Designing a minibinder against sulfur reduction protein DsrE

The target is DsrE from an Asgard group organism, possibly one domain of it: MTKIAVVIKSEPYSDESVYTGLKFVKSALSEGHNVEVFLVQGGVFCALSKQNPKDMPNLYSLLEQLISDGARIVCCGTCVSSRGIDTTMIHPNVEIGSMQIFVEMIASSNSSITF

The starting binder has 94 residues: SSAAERRALLKELVRLSRNPASDPARLFRVMRRLFELAARDDSIAARNMANRVANLLRERRFRERARQSPEAARELRKIERLARRRPGIDFSVS

The site on the target includes helical residues L29, S30 and I67 to D69, strand residues N34, R72, E95 and I96, and loops containing G70, A71, P92 and N93. The binder meets it mainly with helices 1 and 3. All structures and binding effects here are computed by prediction, and none has been measured. Each trial makes replacements in the baseline, the best binder so far.

1. Q: What does R7M/R52Y/R61Y do to the starting binder? A: Computed binding goes down sharply, and no reliable pose emerges. In the baseline, R52 of helix 3 hydrogen-bonds to the backbone of target A71 and lies against target R72. Both it and R61 of helix 4 form salt bridges with target E95, while R7 of helix 1 only grazes the site. Removing both partners of E95 at once may be the cost.

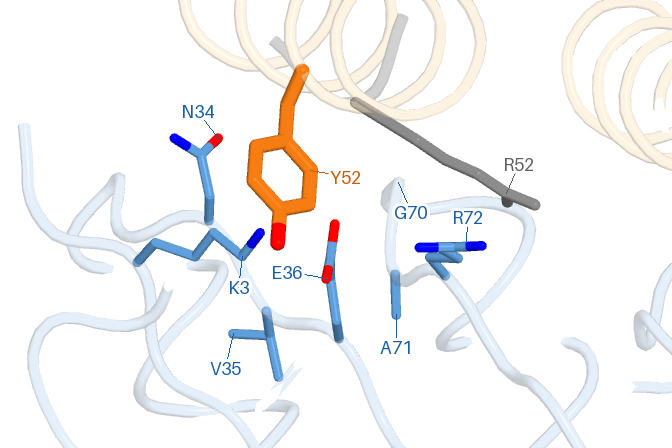
R52Y, overlaid on the earlier pose near target A71 and R72, with the old side chain gray, the new one orange and target residues blue. These views use one predicted model apiece and draw its polar contacts as dashes; only those that persist from model to model count as bonds in the text.

2. Q: How does V14F/S17L/R52F fare? A: Predicted affinity decreases, with no dependable placement. Binder V14 rests on target N93 and E95 from helix 1, whereas S17 has no lasting contact. Phenylalanine could crowd position 14, and at 52 it cannot hydrogen-bond, but the effects are not separable.

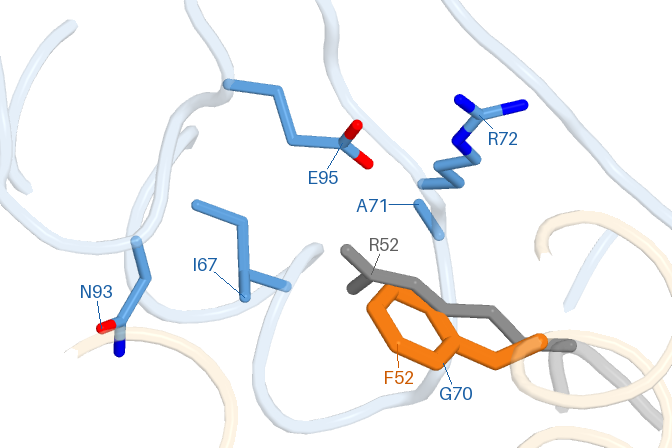
R52F near target A71, R72 and E95.

3. Q: What follows from L34Y/R52S? A: There is a large decrease in predicted affinity, and the pose becomes uncertain. Binder L34, in helix 2, makes no regular contact. Serine at 52 is probably too short to cover target A71 and R72 or reach E95.

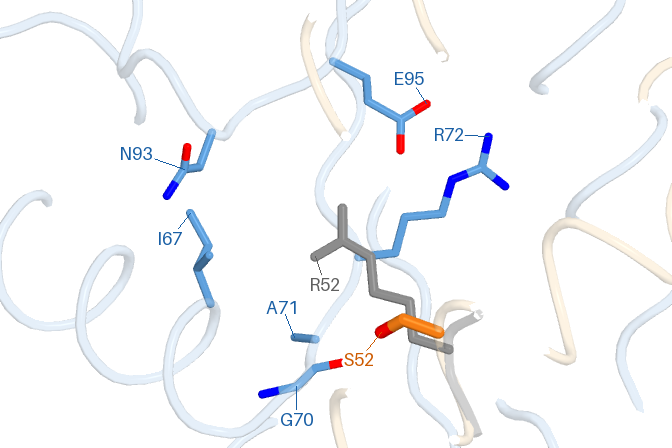
R52S, overlaid on the earlier pose near target A71, R72 and E95.

4. Q: What about A45E/L56H, both in helix 3? A: Computed binding goes down, leaving no trustworthy pose. Binder A45 sits against target D69, where a glutamate would bring like charges together. L56 lies on target R72, and the more polar histidine may suit its hydrocarbon stem less well.

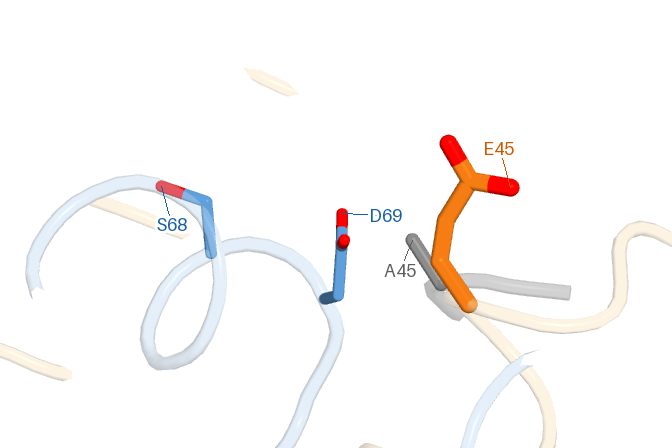
A45E near target S68 and D69.

5. Q: How does helix 1 respond to K11R/V14I? A: Predicted affinity decreases, and the model cannot place the binder with confidence. Binder K11 leans on target P92 and makes a backbone hydrogen bond with N93, next to where V14 rests. Both replacements are conservative, and the old contacts do not explain the loss.

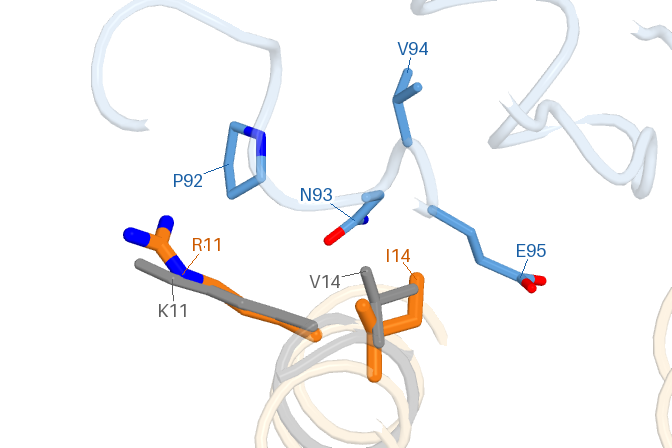
V14I and K11R near target P92, N93 and E95.

6. Q: What is the effect of R18H/I44Q? A: Computed binding goes up, and this becomes the baseline. In helix 1, R18 hydrogen-bonds to the backbone of target H91 and V94; the shorter H18 bonds to the backbone of I96 instead, still resting on that residue. In helix 3, I44 lies on target S30, whereas Q44 only brushes that area. Binder N55 gains a hydrogen bond to target N34, and R61 loses its salt bridge with E95. Histidine may fit the strand more neatly, but either replacement could be responsible.

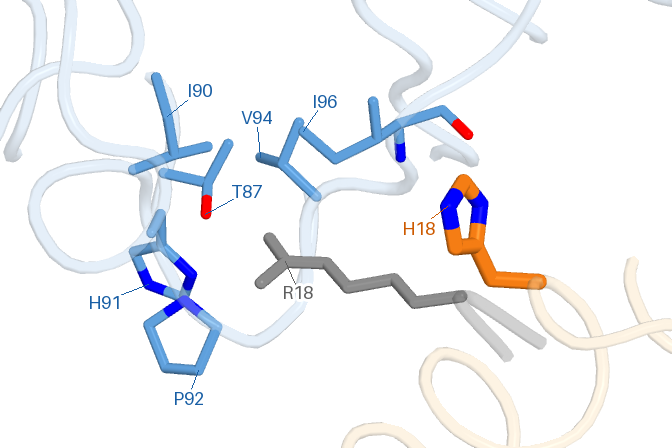
R18H near target H91, V94 and I96.

7. Q: Where does N55K/E59K lead? A: Predicted affinity decreases steeply, with no convincing pose. The replacements remove binder N55's hydrogen bond to target N34 and the salt bridge from loop residue E59 to target R72. Although E59 lies near the acidic target residues E36 and E104, a lysine there would face R72, which may outweigh any relief.

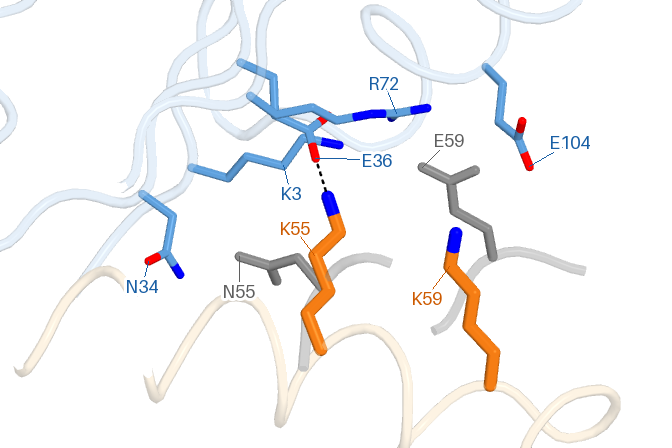
N55K and E59K near target N34, E36, R72 and E104.

8. Q: What happens with R7K/R61E? A: Computed binding goes down a long way, and the placement is unreliable. Binder R7 only skims target S68 and N93. R61 is close to target R72, so reversing its charge looks attractive, but target E95 and E104 are also nearby and could repel a glutamate.

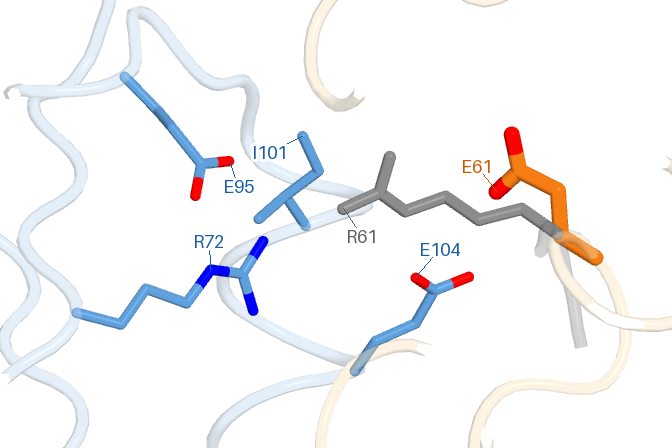
R61E, overlaid on the earlier pose near target R72, E95 and E104.

9. Q: What does R7S/R52Y bring? A: Predicted affinity increases, and both replacements join the baseline. Where R7 hardly engages, the small S7 hydrogen-bonds to target N93, including through the backbone. Y52 keeps the packing on target A71 and R72, gives up the bond to A71's backbone, and trades the E95 salt bridge for a hydrogen bond. Binder N55 loses its bond to target N34. R52Y also appears in trial 1, so its value seems to depend on the surrounding sequence, or S7 supplies the gain.

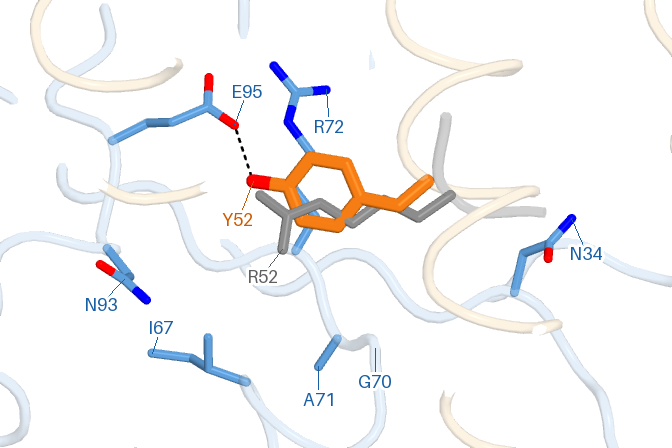
R52Y near target A71, R72 and E95.

10. Q: How does V14I/A46G/K78R turn out? A: Computed binding goes up, giving a new baseline. Binder I14 covers target N93 and E95 as valine does, perhaps more fully with its extra carbon. Positions 46 in helix 3 and 78 in helix 5 have no lasting contact before or after. Binder H18 leaves target I96 and hydrogen-bonds to E95. No replacement can be singled out, though V14I's presence here casts suspicion on K11R in trial 5.

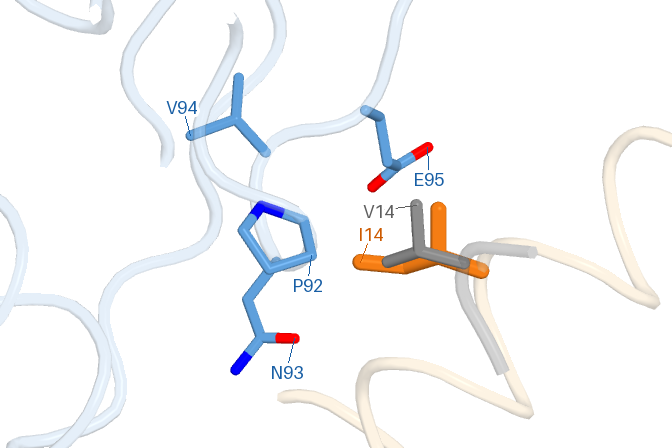
V14I near target N93 and E95.

11. Q: What comes of E5R/K11R? A: Predicted affinity decreases greatly. Binder position 5, in helix 1, stays clear of the target with either side chain. R11 makes only glancing contact with target P92 and N93, losing lysine's packing and the backbone hydrogen bond. The broader arginine may fit this loop poorly.

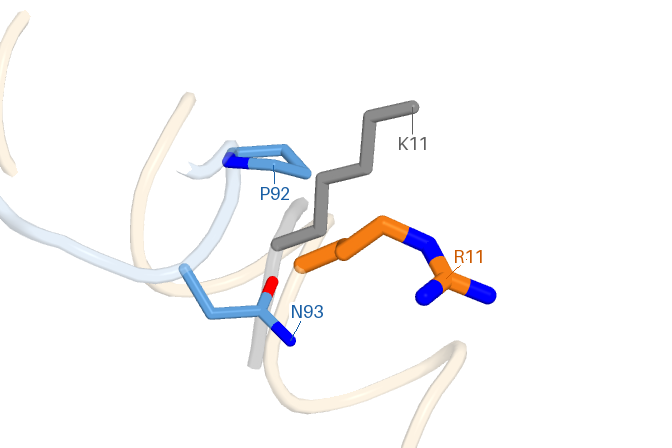
K11R near target P92 and N93.

12. Q: And S7E/K11R/A73R? A: Computed binding goes down heavily, without a credible pose. Binder A73, in helix 5, has no regular contact, but S7 and K11 both hydrogen-bond with target N93. Enlarging them together plausibly disturbs the hold of helix 1 on that loop.

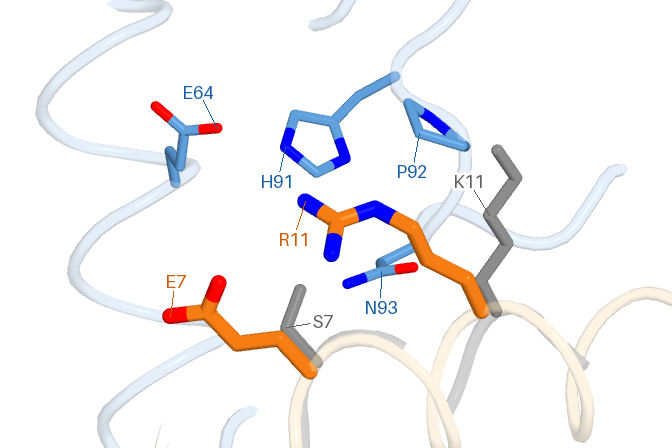
K11R and S7E, overlaid on the earlier pose near target E64, P92 and N93.

13. Q: What does L10K/K11R change? A: A large decrease in predicted affinity follows. Binder L10 rests on target N93 from helix 1; K10 turns to I67 instead and hydrogen-bonds to the backbone of I67 and A71. R11 still touches target P92 but loses the backbone bond with N93, and binder Y52 comes off target A71. The new bonds apparently do not repay the weakened hold on N93 and the cost of tucking a charge into the interface.

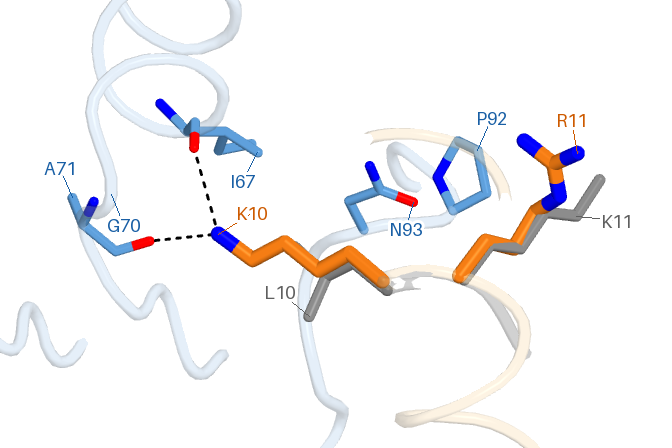
L10K and K11R near target I67, A71, P92 and N93.

14. Q: What is the result of S2A/S7E? A: Computed binding goes down substantially. Binder position 2, at the start of helix 1, makes no steady contact either way. E7 keeps the backbone hydrogen bond with target N93, but its side chain bonds to S68 instead of N93. Binder H18 also exchanges its bond to target E95 for packing on I96. The short serine probably suits N93 better.

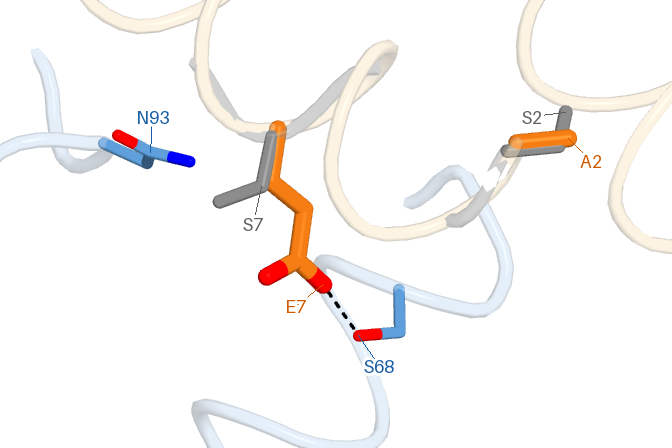
S7E and S2A, with target S68 and N93.

15. Q: How does I14V/Q44S/Y52R compare? A: Predicted affinity decreases by a wide margin. Binder V14 touches the same target residues as I14. Q44 by now rests on target S30, a contact that S44 lacks. Y52 in this baseline only packs on target A71 and R72, while R52 adds back the A71 backbone bond and the E95 salt bridge. Binder H18 also regains its bond to target I96. Extra polar contacts thus guarantee nothing, and reduced packing may matter more.

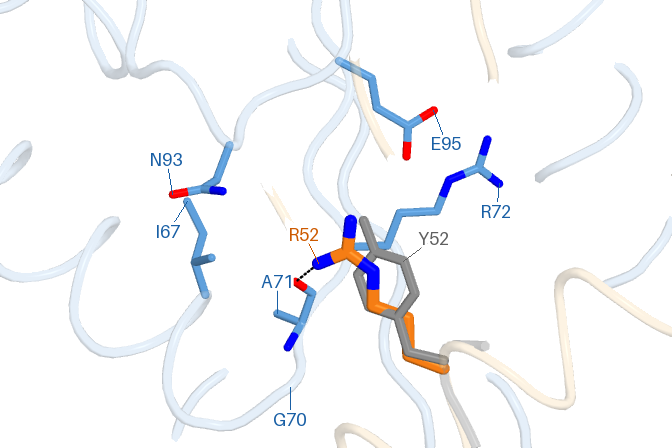
Y52R near target A71, R72 and E95.

16. Q: What does Q44R/M49L do in helix 3? A: Computed binding goes down strongly, and no pose is well supported. Binder Q44 lies on target S30, and M49 lightly touches target I67 and G70. Arginine may be too bulky at 44, or branched leucine awkward at 49; the contacts do not settle it.

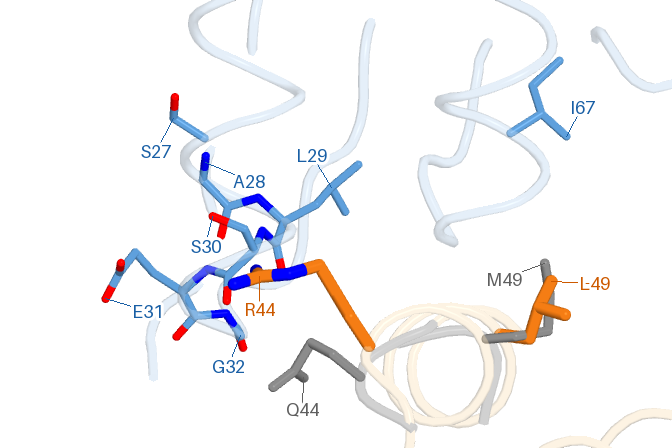
Q44R and M49L, overlaid on the earlier pose near target L29, S30 and I67.

The best design comes from trial 10 and carries R7S/V14I/R18H/I44Q/A46G/R52Y/K78R. Its predicted affinity is far above that of the start, and its interface is modelled with confidence.

Its sequence is: SSAAERSALLKELIRLSHNPASDPARLFRVMRRLFELAARDDSQAGRNMANYVANLLRERRFRERARQSPEAARELRRIERLARRRPGIDFSVS

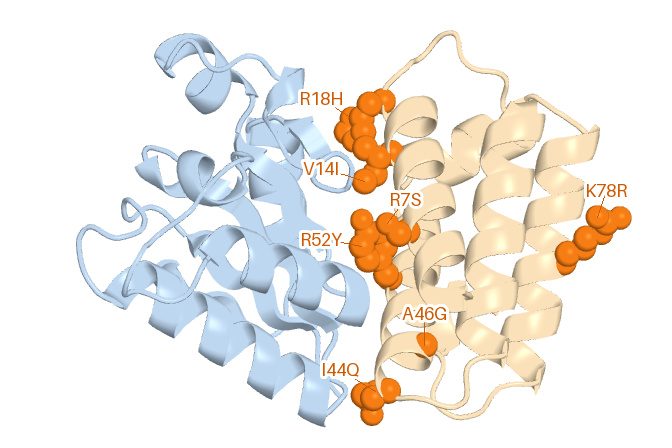
The final complex, with the target pale blue, the binder pale orange and side chains that differ from the start as orange spheres.

What does this target want? Along binder helix 1, the predictions favor a close fit to target P92, N93 and E95: a small hydrogen-bonding serine at 7, aliphatic leucine at 10 and isoleucine at 14, lysine at 11, and histidine at 18 to bond with E95. Along helix 3, they favor glutamine at 44 on target S30, a small alanine at 45 against D69, and the untested N48, which bonds to the backbone of L29 and D69. Binder Y52 and L56 supply aromatic and aliphatic packing on target R72, and E59 supplies an opposite charge.

The predictions disfavor variants with arginine at binder position 11 or 44, glutamate at 7, 45 or 61, lysine at 10 or 59, or serine or phenylalanine at 52. Every trial combines replacements, so these preferences are inferences, with the warning against K11R the most often repeated.